The target was the bacteriophage Mu Gp45 N-terminal domain-containing protein from Hyphomicrobiales.

Target sequence: MDNETAGKIRGIVRRATLKNIKDDGQTQTASVEVAEGVWRDDVEILQPYGFASHTPEDGALAVVLAVGSDESDLVVLPVANPSKRLGKLGEGDVGLYGRHGDRVTISDGGTIELQAGESVSIKIGGVTFVVSAEGVDITGGHVKHNGKNIGDTHIHGGVVEGSDDTDVPSN

Starting minibinder sequence: SNNEKFTALEIRQVREFVEYLREEGYSVQEIIQIARQNIAMFEFALNGPPAPLLTPKERRRHRAALRFLRLMARLAEEIARQ

This is the structural model for those sequences.
Amino acid sequence: MDNETAGKIRGIVRRATLKNIKDDGQTQTASVEVAEGVWRDDVEILQPYGFASHTPEDGALAVVLAVGSDESDLVVLPVANPSKRLGKLGEGDVGLYGRHGDRVTISDGGTIELQAGESVSIKIGGVTFVVSAEGVDITGGHVKHNGKNIGDTHIHGGVVEGSDDTDVPSN
Amino acid sequence: SNNEKFTALEIRQVREFVEYLREEGYSVQEIIQIARQNIAMFEFALNGPPAPLLTPKERRRHRAALRFLRLMARLAEEIARQ
């Protein structure tokens, strides 16, 4: 019987301070202060499949769990960051966000909104659709309406070819 | 339920965490929403189609997270009814 057994009885669920978050391995990990001045390195930050984030350390609220009450088997849950959260949602709204207010929201009234301070991009290979302060810029592929090309490579039939080019679009 | 018996220590520590979130400005309703959303995500990770390839250790960790989240939701719901 030793001091490790006594330490294992102290806490199953604890608030955590996180440092040195690493997101380049098989799991995301952090250094966790489990008691004043006592740190554990390489503790997994547990994230459910399909969702991922790299929380800013400043303001993060996290909890350390001892799995099966075993303090040699610790995981961290990142539960909140009050100073950087997406607030002021209406009842029934949901959203994904970054710390600067960029967001993807679904309102209870059925609106889906993407809001970003710099740009929103949709990309598949060499085809891009970018919205920014400069407008909408579409690169690659075709732009089609009902299967007909209306983009920069569209053509018209029923003409006799002359030597002149048309002007640029006037609208 | 099958995995919902909680020790007095678990109840005390999770209640303390719920109260801490309230001190940080979360409403009881926000706490319930956080817990329920995470419960759904972890249940899907454990049992959703297609079945995820989790090792036994990863499964134990996910179940521990669910246990915590379920207790958090229960305690917050108790507060909401007062």

All structures and binding effects were predicted from modelled interfaces, and none was measured.

The first variant combined p.Glu30Asp and p.Met41Phe in the binder's second helix. Glu30 had formed a salt bridge with target Arg85, and Met41 had rested against target Pro48 and Phe51. According to the prediction, the pair made the binder far worse at holding the target than the starting design. No reliable bound arrangement emerged. The shorter aspartate may have fallen short of Arg85, or the rigid ring may have fitted poorly.

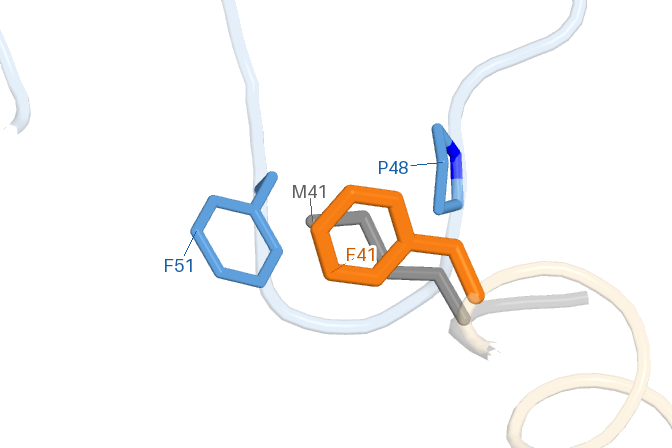
Binder p.Met41Phe beside target Pro48 and Phe51, with the old side chain gray, the new one orange and target residues blue. In every panel, a dashed line is a polar contact in that particular model; only those that persist from model to model count as bonds in the text.

The substitution p.Phe42Met replaced a second-helix ring that had lain against target Leu46 and Pro48. It was predicted to weaken binding greatly, and the binder could not be placed with confidence. Methionine is also hydrophobic, so the site probably needed phenylalanine's flat, rigid shape as well.

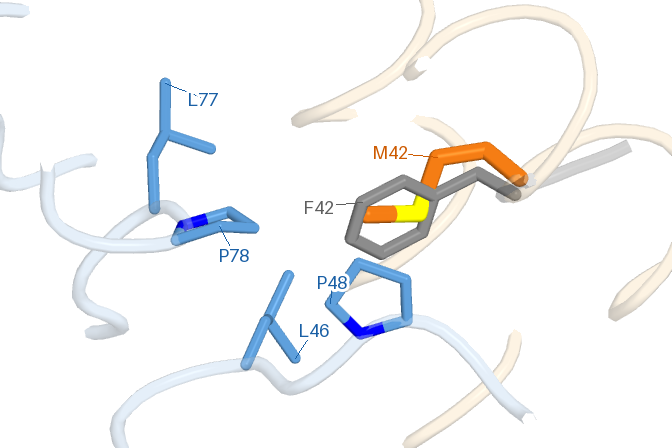
Binder p.Phe42Met with target Leu46, Pro48, Leu77 and Pro78.

Next, p.Pro50Asn changed a binder loop residue that had made no steady target contact. The computed result was a better binder, which became the best design so far. Asn50 lay against target Tyr49, and binder Gln13, Phe17 and Tyr26 gained contacts with target Gly11, Ala62 and Leu61, respectively. Removing proline's backbone constraint may have let the loop reach the target and the binder settle more closely.

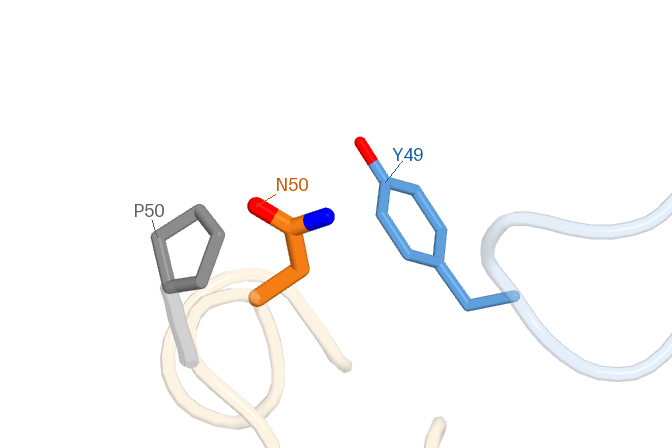
Binder p.Pro50Asn near target Tyr49, with the old binder laid onto the new pose.

To that design were added p.Tyr26Phe and p.Leu69Phe. Loop residue Tyr26 had touched target Leu61, Ala80, Pro82 and Arg85, while Leu69, in the third helix, had lacked a steady partner. The variant showed improved predicted binding, and both substitutions were carried forward. Phe26 kept all of tyrosine's partners except Leu61. Phe69 reached target Leu77 and Val79, while binder Phe42 lost a contact with Leu77. The new hydrophobic packing or the removal of tyrosine's hydroxyl could have helped, but their effects were not separated.

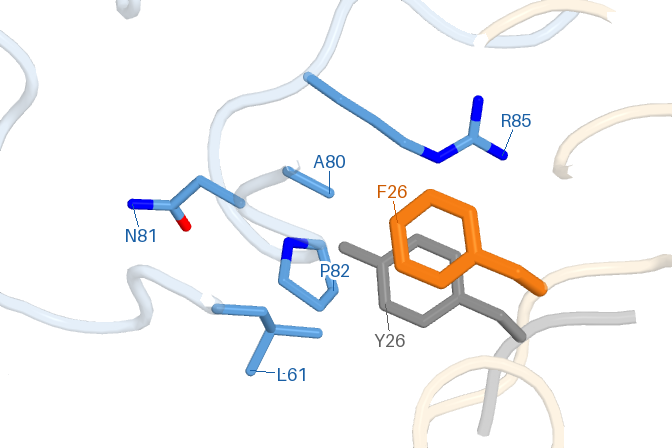
Binder p.Tyr26Phe with target Leu61, Ala80, Pro82 and Arg85.

The following variant carried p.Phe26Leu and p.Met41Arg. Phe26 had contacted target Ala80, Pro82 and Arg85, and Met41 had met target Pro48 and Phe51. In the model, the pair likely made a tighter binder than the best design so far, and both were kept. Leu26 touched only Pro82, while Arg41 retained both of methionine's partners, plausibly through the hydrocarbon part of its long side chain. These contacts did not explain the gain.

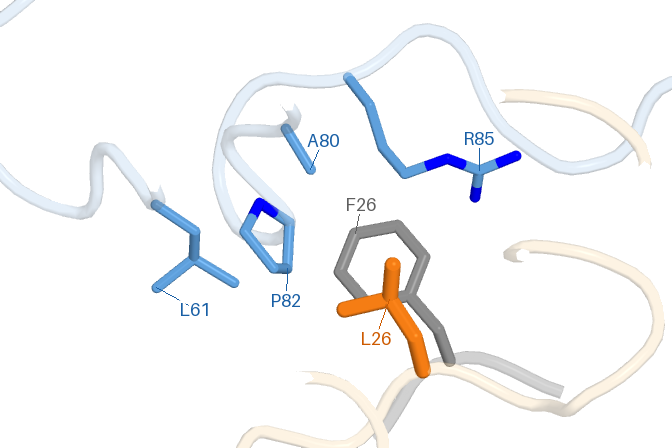
Binder p.Phe26Leu with target Leu61, Ala80, Pro82 and Arg85.

Two binder glutamates changed in p.Glu10Lys and p.Glu30Gln. Glu10, in the first helix, had leaned on target Ile12, and Glu30 had paired with target Arg85. Following these substitutions, the binder was expected to bind far less tightly, and its position on the target became uncertain. Neutral glutamine cannot form a salt bridge, so this result and the earlier aspartate variant both fitted a need for glutamate's charge and reach. Each, however, included another substitution that could have been responsible.

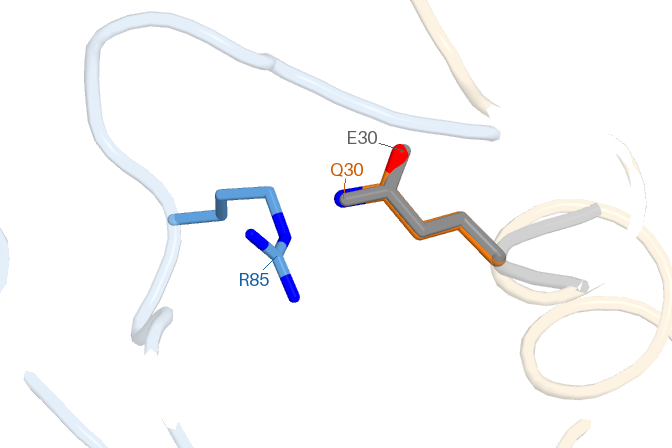
Binder p.Glu30Gln near target Arg85, with the variant laid onto the earlier design's pose.

In the first helix, p.Phe17Met was paired with p.Glu24Tyr. Phe17 had sat among target Arg15, Ala62, Val63 and Val79, and Glu24 had touched target Leu61. According to the prediction, the binder became far worse at holding the target. Met17 contacted target Val13, Arg14, Arg15 and Val63. Tyr24 hydrogen-bonded to the backbone of target Gly59 and touched Leu61 and Pro82. Meanwhile, binder Val14, Ala65 and Phe68 lost their respective contacts with target Val13, Leu77 and Leu65, suggesting that the local gains came at the cost of packing across two helices.

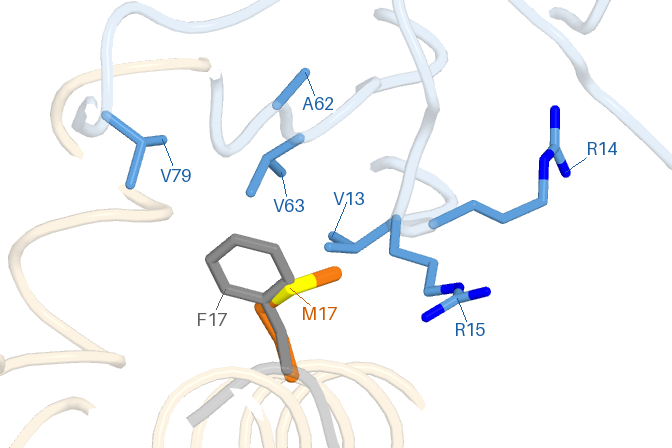
Binder p.Phe17Met with target Val13, Arg14, Arg15, Ala62, Val63 and Val79.

On the same helix, p.Tyr20Gln replaced a ring that had lain across target Arg15 and Leu61. It was predicted to weaken binding. Gln20 kept only Arg15, and binder Arg61 lost target Leu46. Binder Leu9 and Leu21 gained contacts with target Ile9 and Val79, respectively, and binder Glu24 formed a salt bridge with Arg15. These additions apparently could not replace the ring's broad packing surface.

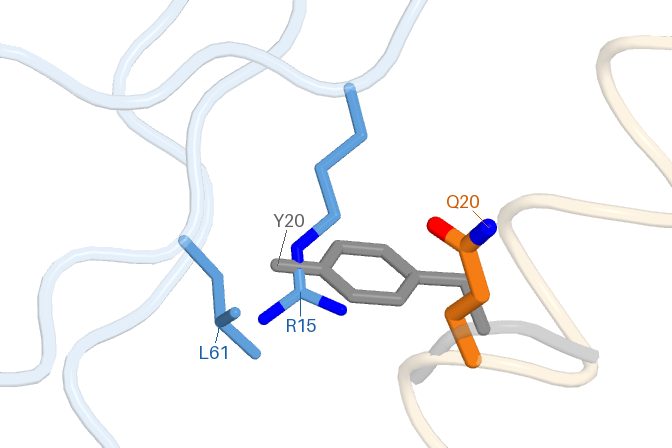
Binder p.Tyr20Gln with target Arg15 and Leu61.

Another variant joined p.Glu10Arg and p.Phe17Trp. Glu10 had touched target Ile12, and Phe17 had met target Arg15, Ala62, Val63 and Val79. The computed result was a far worse binder. Arg10 had no steady contact, and Trp17 kept all of phenylalanine's partners except Val79. Both replacements at position 17 thus lost Val79, hinting that phenylalanine fitted best, although neither was tested alone.

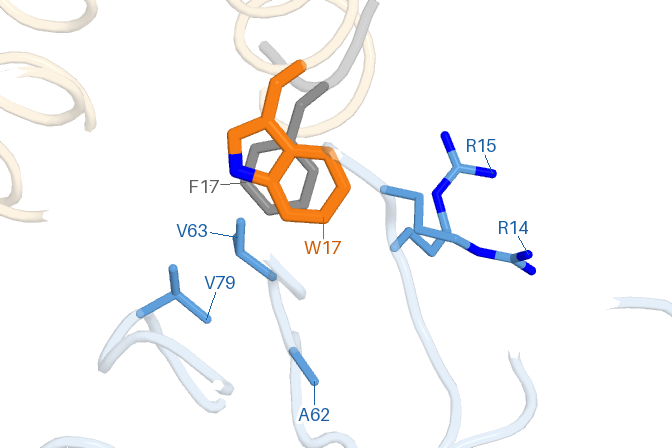
Binder p.Phe17Trp with target Arg14, Arg15, Ala62, Val63 and Val79.

The substitutions p.Asn2Gln and p.Phe42Trp altered a binder loop residue with no steady partner and the ring beside target Leu46 and Pro48. The variant showed sharply reduced predicted binding and gave no dependable model of the complex. Tryptophan's bulk was the likelier cause, since Asn2 had lain outside the interface.

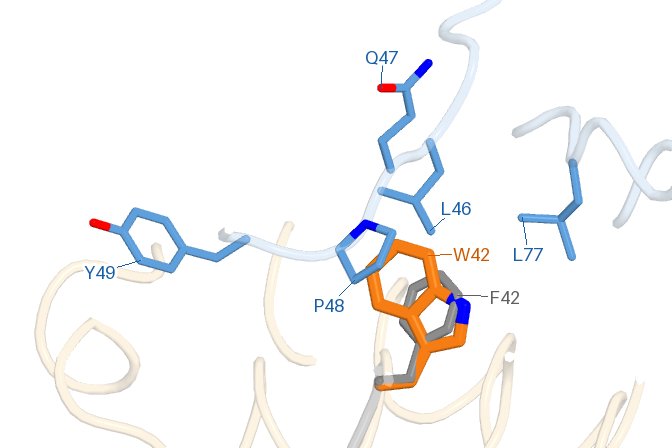
Binder p.Phe42Trp, overlaid on the earlier design's pose, with target Leu46, Gln47, Pro48, Tyr49 and Leu77.

Alone, p.Phe42Ile replaced that same ring at target Leu46 and Pro48. Following this substitution, the binder was expected to bind far less tightly. Again, no convincing placement emerged. Isoleucine branches near the backbone and lacks a flat face, which reinforced the inference that shape mattered here.

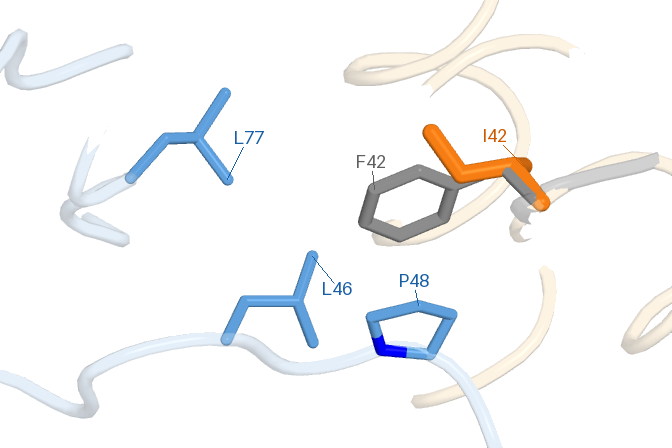
Binder p.Phe42Ile, overlaid on the earlier design's pose, with target Leu46, Pro48 and Leu77.

In the third helix, p.Arg60Lys accompanied p.Ala65Gly. Arg60 had only grazed target Val67, while Ala65 had sat against target Leu77. By prediction, the pair likely made a much looser binder than the best design so far. The bound arrangement was unresolved. Glycine removes alanine's methyl group and tends to destabilize helices, making it the more plausible cause, though lysine may have contributed.

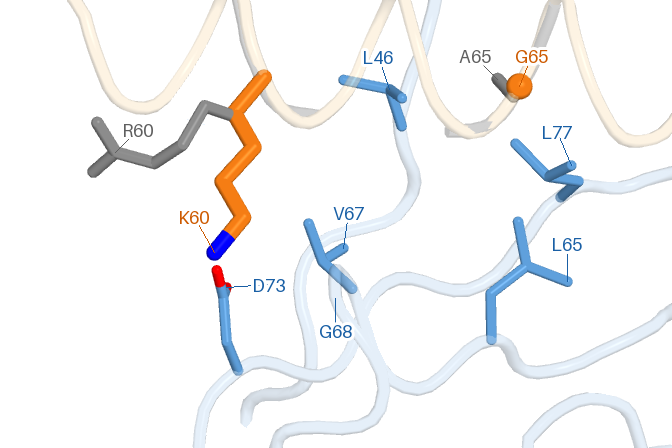
Binder p.Ala65Gly and p.Arg60Lys, overlaid on the earlier design's pose, with target Leu46, Leu65, Val67, Asp73 and Leu77.

The substitution p.Phe69Tyr added a hydroxyl to the ring that had contacted target Leu77 and Val79. According to the prediction, it made the binder far worse at holding the target. No trustworthy interface remained to inspect, but burying a polar group against these nonpolar residues may have been costly.

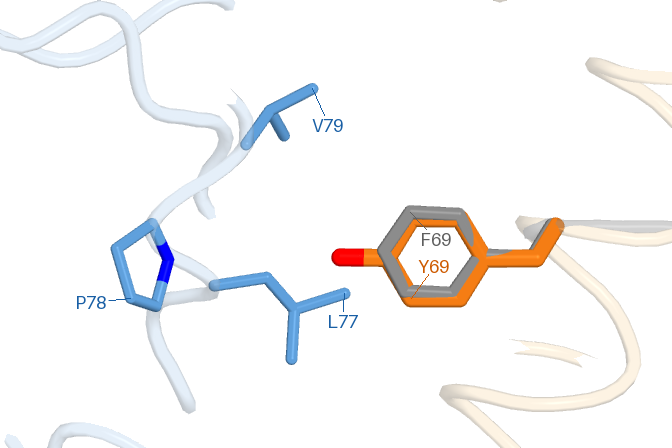
Binder p.Phe69Tyr, overlaid on the earlier design's pose, with target Leu77, Pro78 and Val79.

Then came p.Phe42Tyr with p.Asn50Gly. Phe42 had touched target Leu46 and Pro48, and Asn50 had touched target Tyr49. The pair was predicted to weaken binding greatly, leaving the binder without a well-defined position. A poorly accommodated hydroxyl would have matched the apparent selectivity at position 42, but glycine also removed the side chain that had met Tyr49.

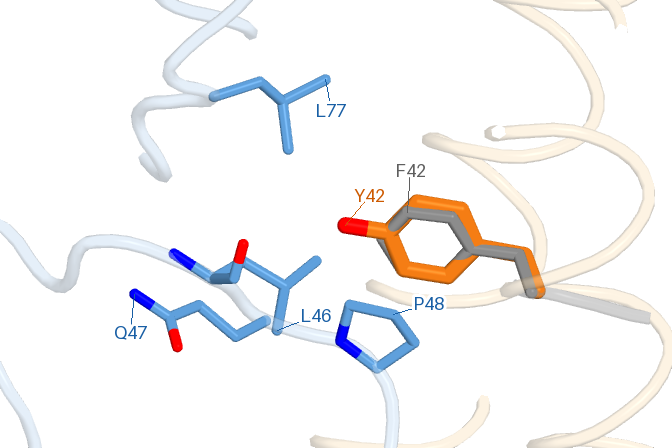
Binder p.Phe42Tyr, overlaid on the earlier design's pose, with target Leu46, Gln47, Pro48 and Leu77.

With p.Phe69Ile, a branched side chain replaced the ring against target Leu77 and Val79. The computed result was essentially no change in binding, and Phe69 was retained. Ile69 only brushed Leu77. The ring's packing therefore seemed dispensable, and the tyrosine result more likely reflected a penalty for the hydroxyl.

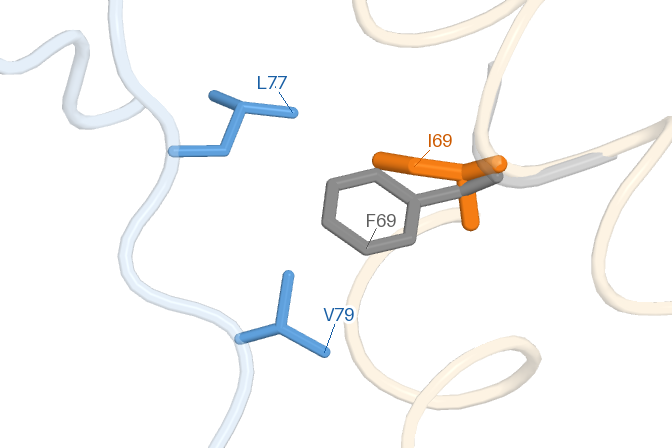
Binder p.Phe69Ile with target Leu77 and Val79.

The best design overall carried p.Tyr26Leu, p.Met41Arg, p.Pro50Asn and p.Leu69Phe. It was predicted to bind far better than the starting design, with a confidently modelled interface.

Final sequence: SNNEKFTALEIRQVREFVEYLREEGLSVQEIIQIARQNIARFEFALNGPNAPLLTPKERRRHRAALRFFRLMARLAEEIARQ

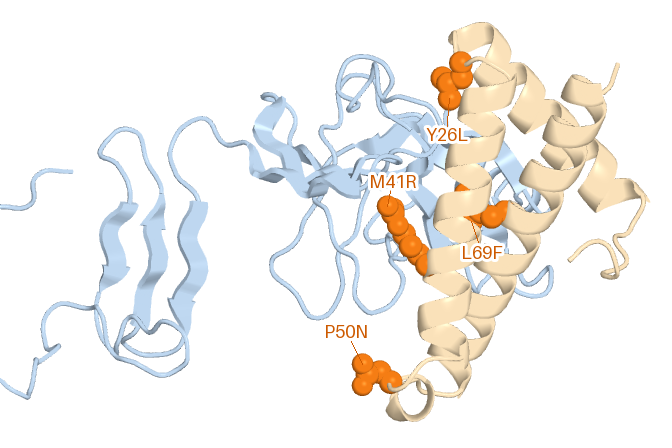
The whole final complex, with the target pale blue, the binder pale orange and side chains that differ from the start as orange spheres.

The predictions favored a binder that covered the target's hydrophobic strands and neighboring loops with closely fitting side chains. Binder Phe42 against target Leu46 and Pro48 had the clearest support, followed by Tyr20 across target Arg15 and Leu61. Paired substitutions also pointed to keeping Phe17 near target Val63 and Val79, Ala65 against target Leu77, and Glu30 opposite target Arg85. Other modelled anchors went untested: binder Gln13 hydrogen-bonded to the target backbone, Arg61 formed salt bridges with target Glu44 and Asp73, and Phe68 covered target Val13, Val63, Leu65 and Leu77.

Around these anchors, the predictions favored asparagine over proline at binder position 50, Leu26 together with Arg41, and nonpolar phenylalanine or isoleucine at position 69. They argued against replacing Phe42, losing the ring at position 20 or adding a hydroxyl at position 69 and, less certainly, against resizing Phe17, altering Glu30, placing a positive charge at position 10 or putting glycine at position 65.